The target was a CheY chemotaxis protein, or CheY-like receiver domain, from Flavobacterium.

Target sequence: MPQKKIYIIDDDPIYKLVTKKLIEKTNLFSHTKEFSNGSEAFEYFESTKDIPEVILLDLEMPEMDGWEFLTEFCSLEKRLHKESTIYIASSSIAIEDKEKAKKYKCVKAFLSKPINLEKLESIAGED

Starting nanobody binder, numbered sequentially along its chain: DVQLVESGGGLVQAGGSLRLSCAASGFTEPDALTYWGRQAPGKGREWVSGIHDDPSLSAYASSVKGRFTISRDNAKNTLYLQMNNLKPEDTALYYCARIDIDFSTGNLFDYWGQGTQVTVSS

All structures and outcomes were computed rather than measured, so every effect on binding is a prediction.

The first step was N107->Y in the binder's CDR3, where the asparagine only grazed target P114. According to the structural model, the swap left binding about the same. The tyrosine rested against P114, but this contact apparently added little, and the starting design was kept.

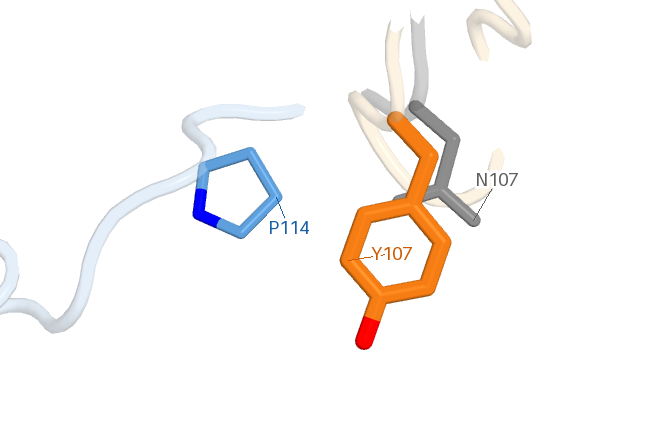
N107->Y beside target P114, with the old side chain in gray, the new one in orange and the target residue in blue. Each close-up shows one of several predicted models, with close polar atoms joined by dashes; some don't hold up in repeat predictions, and the text doesn't count them.

The next swap was D31->E in CDR1. The aspartate lay against target K21 and formed salt bridges with K21 and K25. Per the model, the swap probably did little to alter affinity, and it was not adopted. Glutamate made the same contacts, suggesting that either acidic side chain could reach these flexible lysines.

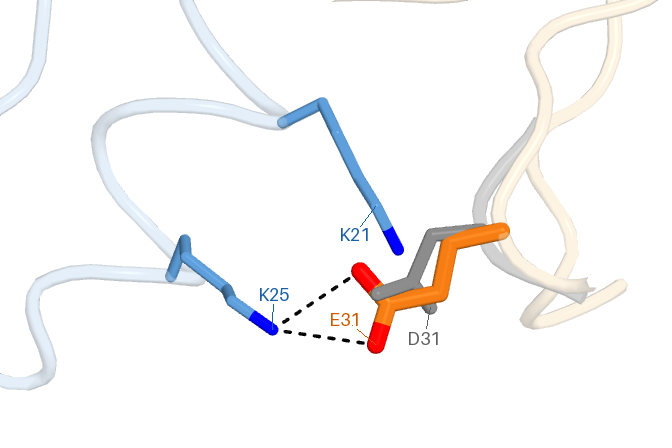
D31->E with target K21 and K25.

In CDR2, L57->F replaced a leucine that just brushed target E24. The variant was predicted to bind more strongly than the starting design and became the best design so far. The phenylalanine made only light contact with target K20. Elsewhere, binder H52 came to rest against K20, while binder D31 lost its packing and salt bridge with target K21. This exchange of contacts did not clearly explain the gain.

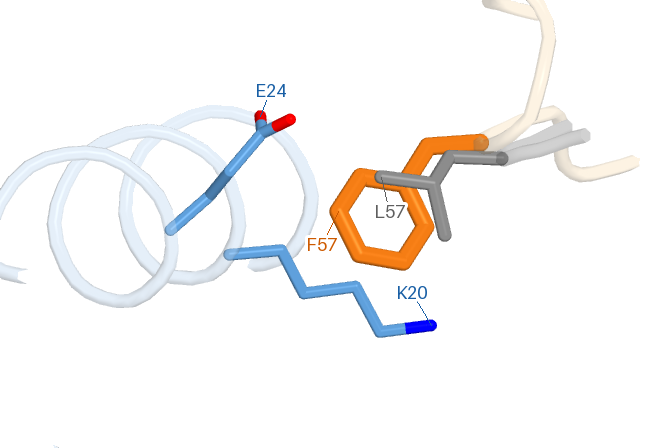
L57->F with target K20 and E24.

The following step paired A32->F in CDR1 with S104->T in CDR3. The alanine had no lasting contact with the target, and the serine made a backbone hydrogen bond to target N116. In the structural model, the pair increased binding, and both swaps were carried forward. F32 lightly touched target K21, and T104 kept the hydrogen bond. These small differences gave no clear reason for the gain, and neither swap could be credited alone.

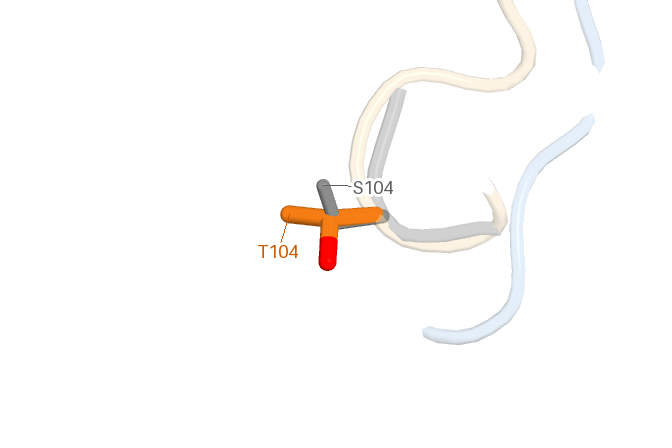
S104->T, with no target residue near enough to be drawn.

Next came I99->M in CDR3, at an isoleucine in marginal contact with target I14. Per the model, the swap probably lowered affinity sharply, and it was dropped. The variant could not be placed on the target with confidence, so its contacts were unknown. The branched isoleucine may have supported the shape of CDR3 in a way that the longer, more flexible methionine could not.

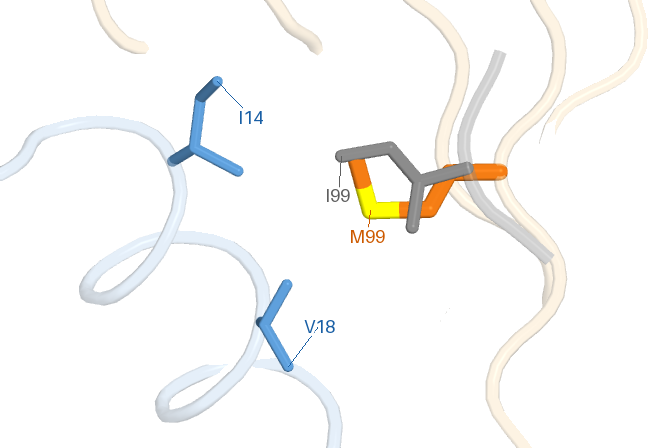
I99->M with target I14 and V18.

The swap P55->G changed a CDR2 proline that had no consistent contact with the target. The variant was computed to bind more strongly than the best design so far and took its place. Glycine made no steady contact either, so the effect was presumably indirect. Proline restricts the backbone whereas glycine frees it, which may have let the loop sit more comfortably against the target.

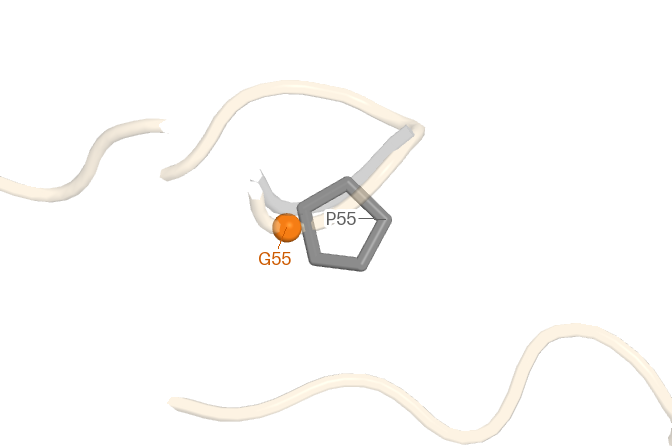
P55->G, with no target residue near enough to be drawn.

On the design now carrying F32, G55, F57 and T104, L33->F replaced a CDR1 leucine nestled against target L17 and V18. According to the structural model, the swap greatly decreased binding, and leucine was retained. The phenylalanine kept those contacts and also reached target I14. Touching more of the target did not mean fitting it better, and the rigid ring was probably too bulky for this hydrophobic face of the helix.

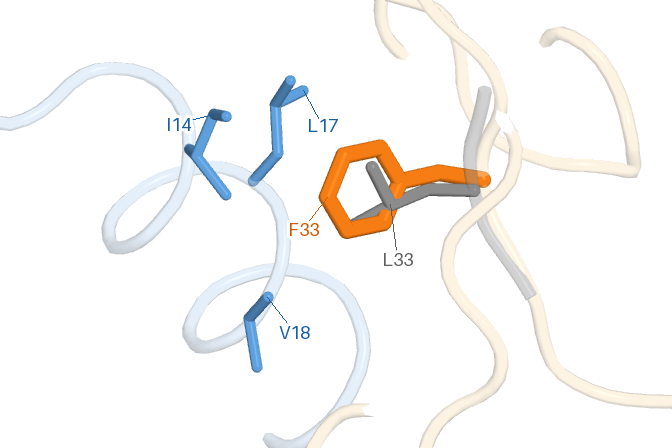
L33->F with target I14, L17 and V18.

Another step combined F103->S and N107->P in CDR3. F103 packed against target K21, L22, K25 and L117, and its backbone was hydrogen-bonded to that of L117. N107 only skimmed target P114. Per the model, the pair probably reduced affinity severely, and it was rejected. No reliable bound arrangement emerged. Losing the aromatic ring or constraining the loop with proline could each have been responsible, and this step did not separate them.

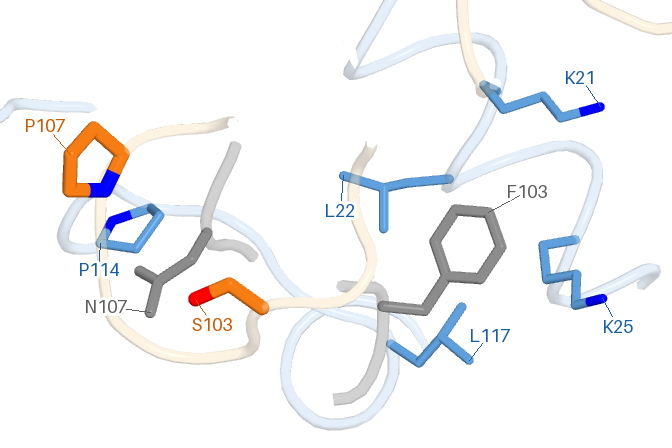
F103->S and N107->P laid onto the earlier design's pose, with target K21, L22, K25, P114 and L117.

The swap L33->V returned to the binder leucine that lay against target L17 and V18. The variant was predicted to bind about as strongly as the best design so far, which stayed unchanged. Valine kept those contacts and added target K21, while binder I99 and I101 gained packing on target V18 and L22, respectively. The backbone hydrogen bond to target N116 passed from binder T104 to T105, and binder F57 lost a contact with target E34. The interface seemed able to adjust around a smaller aliphatic side chain.

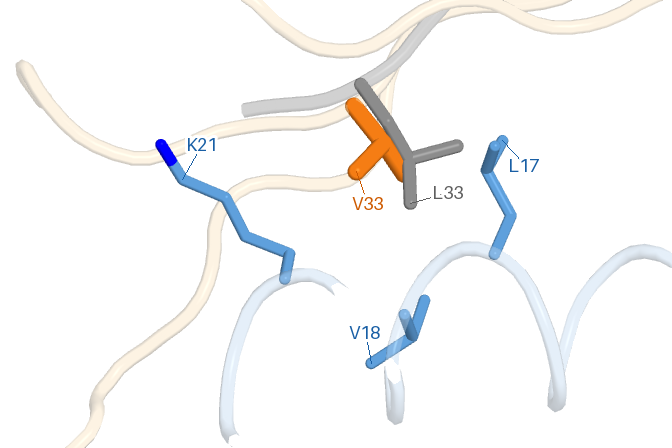
L33->V with target L17, V18 and K21.

In CDR1, D31->Y and L33->W were then made together. The aspartate formed a salt bridge with target K25, and the leucine sat against target L17 and V18. According to the structural model, the pair decreased binding by a large margin, and neither swap was kept. The variant had no dependable position on the target. Loss of the charge pair and crowding by tryptophan were both plausible causes.

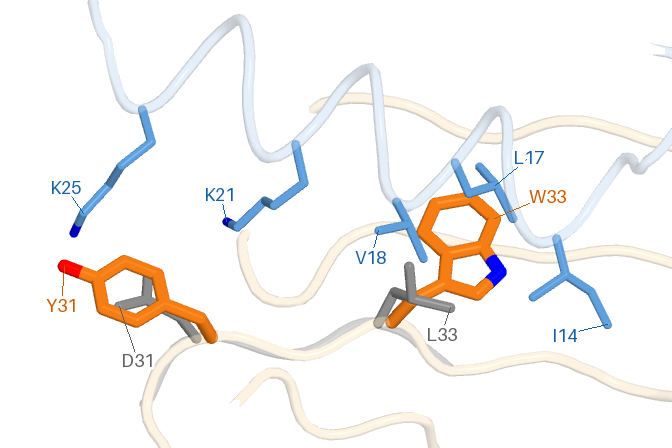
D31->Y and L33->W laid onto the earlier design's pose, with target I14, L17, V18, K21 and K25.

In CDR2, D53->K replaced an aspartate that formed a salt bridge with target K21. Per the model, the swap probably lowered affinity greatly, so the aspartate stayed. No complex could be modeled with confidence. Reversing the charge likely turned an attraction to K21 into a repulsion, on a target helix that also carried the positive K20 and K25.

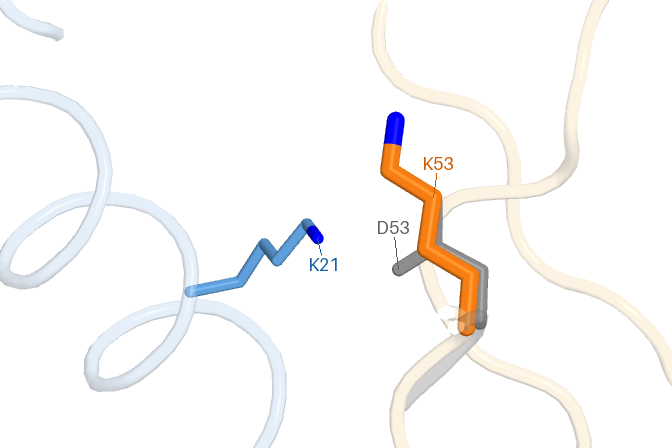
D53->K laid onto the earlier design's pose, with target K21.

The swap F103->N changed only the CDR3 phenylalanine that sat among target K21, L22, K25 and L117 and bonded to the L117 backbone. The variant was expected to bind far less strongly than the best design so far and was set aside. Asparagine offered just a hydrogen bond to K25 in place of those contacts. Binder F32 gained contacts with target V18 and K21, but binder D31 lost its salt bridge, and binder L33 and F57 parted from target V18 and E34, respectively. A small polar group evidently could not replace a ring lying against leucines and the hydrocarbon stems of lysines.

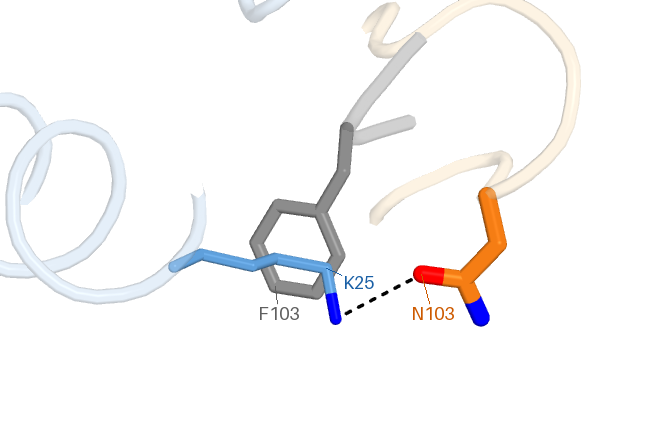
F103->N with target K25, the old binder laid onto the new pose.

Next, L33->W alone replaced the binder leucine that contacted target L17 and V18. In the structural model, the swap decreased binding steeply, and it was discarded. No trustworthy pose was found. Tryptophan was thus sufficient for a large predicted loss even with binder D31 intact. Taken with the phenylalanine and valine variants, this pointed to limited room at position 33.

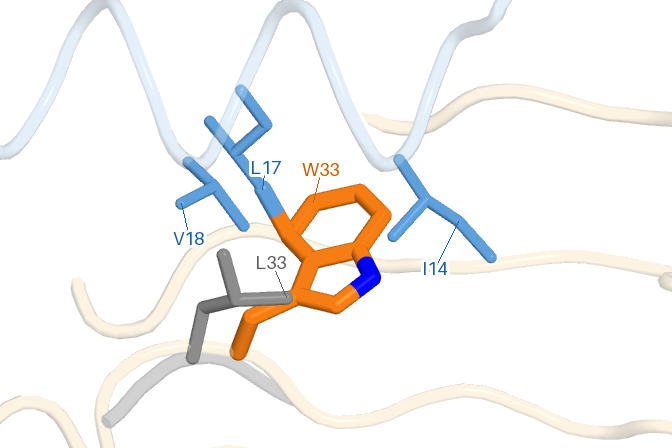
L33->W with target I14, L17 and V18.

In CDR3, T105->N changed a threonine that lightly touched target P114 and N116. Per the model, the swap probably cut affinity sharply, and it was not kept. The asparagine still brushed N116, but binder F103 and T104 lost their backbone hydrogen bonds to target L117 and N116, and binder I101 came away from target V18. The branched threonine may have held the loop in the shape its neighbors needed.

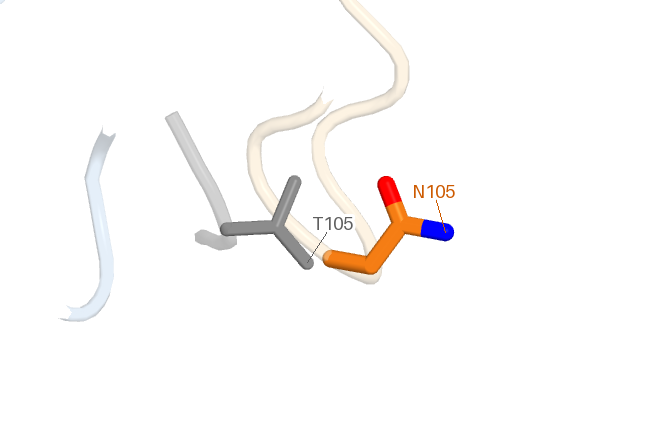
T105->N, the old binder laid onto the new pose, with no target residue near enough to be drawn.

A further step joined Y35->L in CDR1 with I99->Q in CDR3. The tyrosine rested on target I14, which the isoleucine only grazed. The variant was predicted to bind much less strongly than the best design so far and was not carried forward. L35 still contacted I14, Q99 had no stable contact, and binder A59 gained packing on target L17. A need for isoleucine at position 99 would fit the earlier methionine result, although removing the tyrosine might also have contributed.

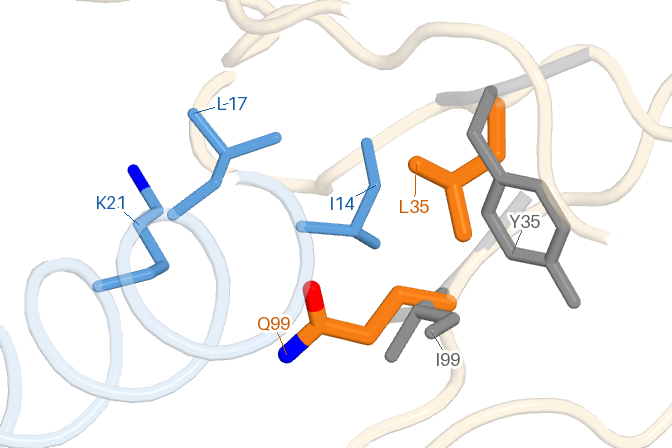
Y35->L and I99->Q with target I14, L17 and K21, the old binder laid onto the new pose.

The swap L33->F was then combined with H52->F in CDR2. The leucine touched target L17 and V18, while the histidine hydrogen-bonded to the L17 backbone and lay against target K20 and K21. According to the structural model, the pair greatly decreased binding, and it was dropped. F33 contacted target I14 and L17, and F52 contacted L17, V18 and K21 without the hydrogen bond. Target K21 traded binder D53 and I101 for binder D54 and S56. Binder T105 gained a backbone hydrogen bond to target N116, and binder F57 left target E34. Because L33->F alone had already given a large predicted loss, the effect of H52->F remained unknown.

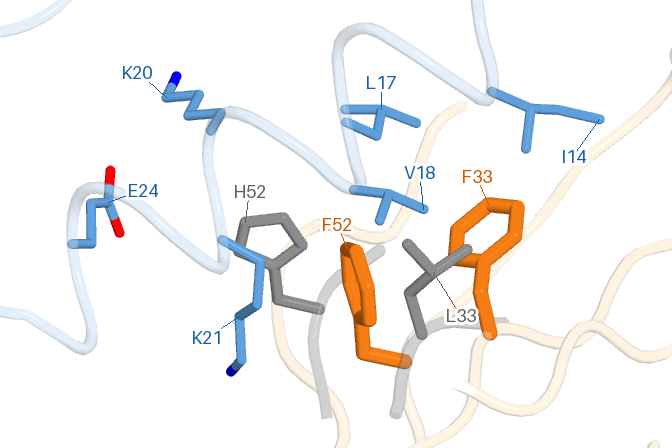
H52->F and L33->F with target I14, L17, V18, K20, K21 and E24.

Another pairing was E29->F in CDR1 with F103->R in CDR3. The glutamate had no persistent target contact, whereas F103 lay against target K21, L22, K25 and L117. Per the model, the pair probably lowered affinity a great deal, and neither swap was adopted. F29 made no steady contact, and R103 kept the backbone hydrogen bond to L117 but lost the packing. Binder L33 gained contact with K21 as binder I101 lost it, and the binder's D31 salt bridge disappeared. Arginine was probably ill suited to a site lined by leucines and lysines, though a role for E29->F could not be excluded.

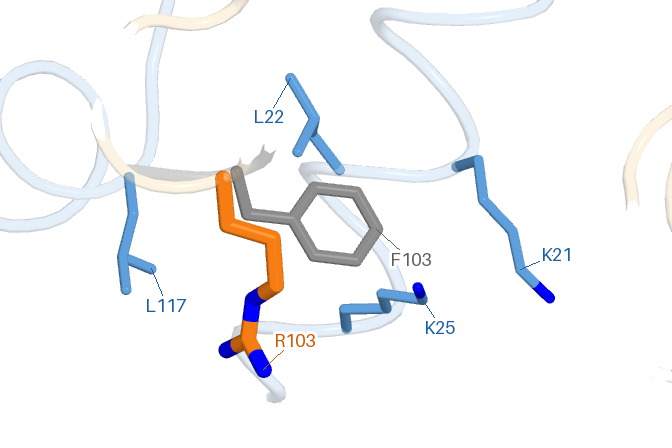
F103->R with target K21, L22, K25 and L117.

The swaps F57->Y in CDR2 and G106->V in CDR3 were also tried together. In the best design so far, F57 lay against target L17, K20 and E34, and G106 skimmed target P114, I115 and N116. The variant was computed to bind far less strongly than that design and was rejected. Y57 kept its packing and added a hydrogen bond to E34, and V106 pressed against N116. However, binder F103 and T104 lost their backbone hydrogen bonds to the target. Valine may have distorted a turn that needed glycine, but neither swap was tested alone.

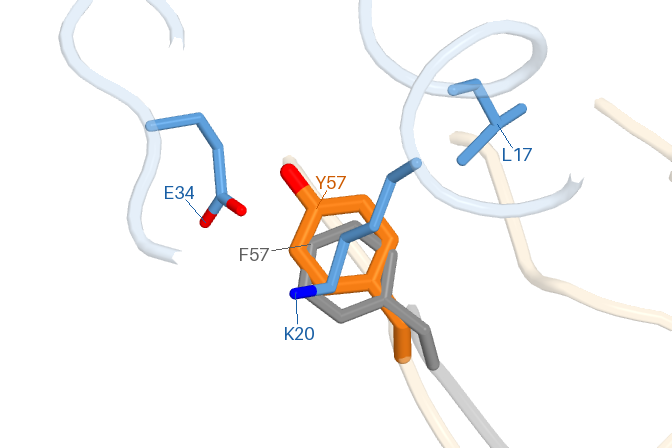
F57->Y with target L17, K20 and E34.

The best design overall carried A32->F, P55->G, L57->F and S104->T. It was predicted to bind far better than the starting design, and its interface was modeled with moderate confidence.

Final sequence: DVQLVESGGGLVQAGGSLRLSCAASGFTEPDFLTYWGRQAPGKGREWVSGIHDDGSFSAYASSVKGRFTISRDNAKNTLYLQMNNLKPEDTALYYCARIDIDFTTGNLFDYWGQGTQVTVSS

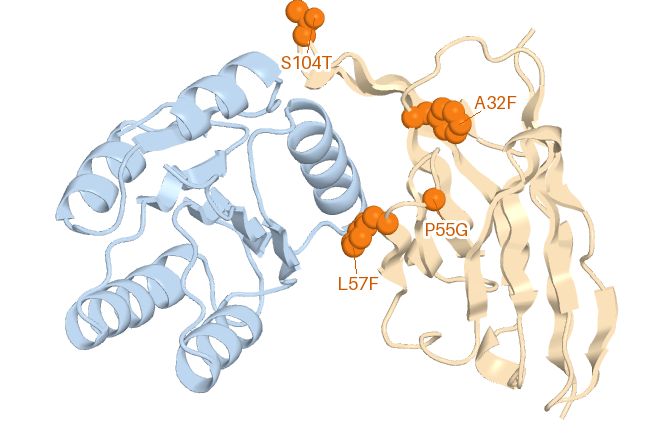
The final complex, with the target in pale blue, the binder in pale orange and the side chains that differ from the start as orange spheres.

The predictions favored a binder that covered the hydrophobic face of the target helix at I14, L17, V18 and L22 and met its lysines with acidic side chains. On the binder, this meant phenylalanine at 103, a modest aliphatic residue such as leucine or valine at 33, and aspartate at 53 facing target K21. Aspartate or glutamate served at 31, near target K25. Binder Y35, W47, H52, I101 and L108 supplied further packing, although none was varied alone. Phenylalanine was preferred at 57 and glycine at 55, with F32 and T104 favored as a pair.

The predictions also favored a CDR3 that kept its backbone hydrogen bonds to target N116 and L117, along with the lightly contacting binder residues I99, T105 and possibly G106. They argued against aromatic bulk at 33, a positive charge at 53, polar or charged replacements at 103, and swaps that added a local contact while unsettling that loop.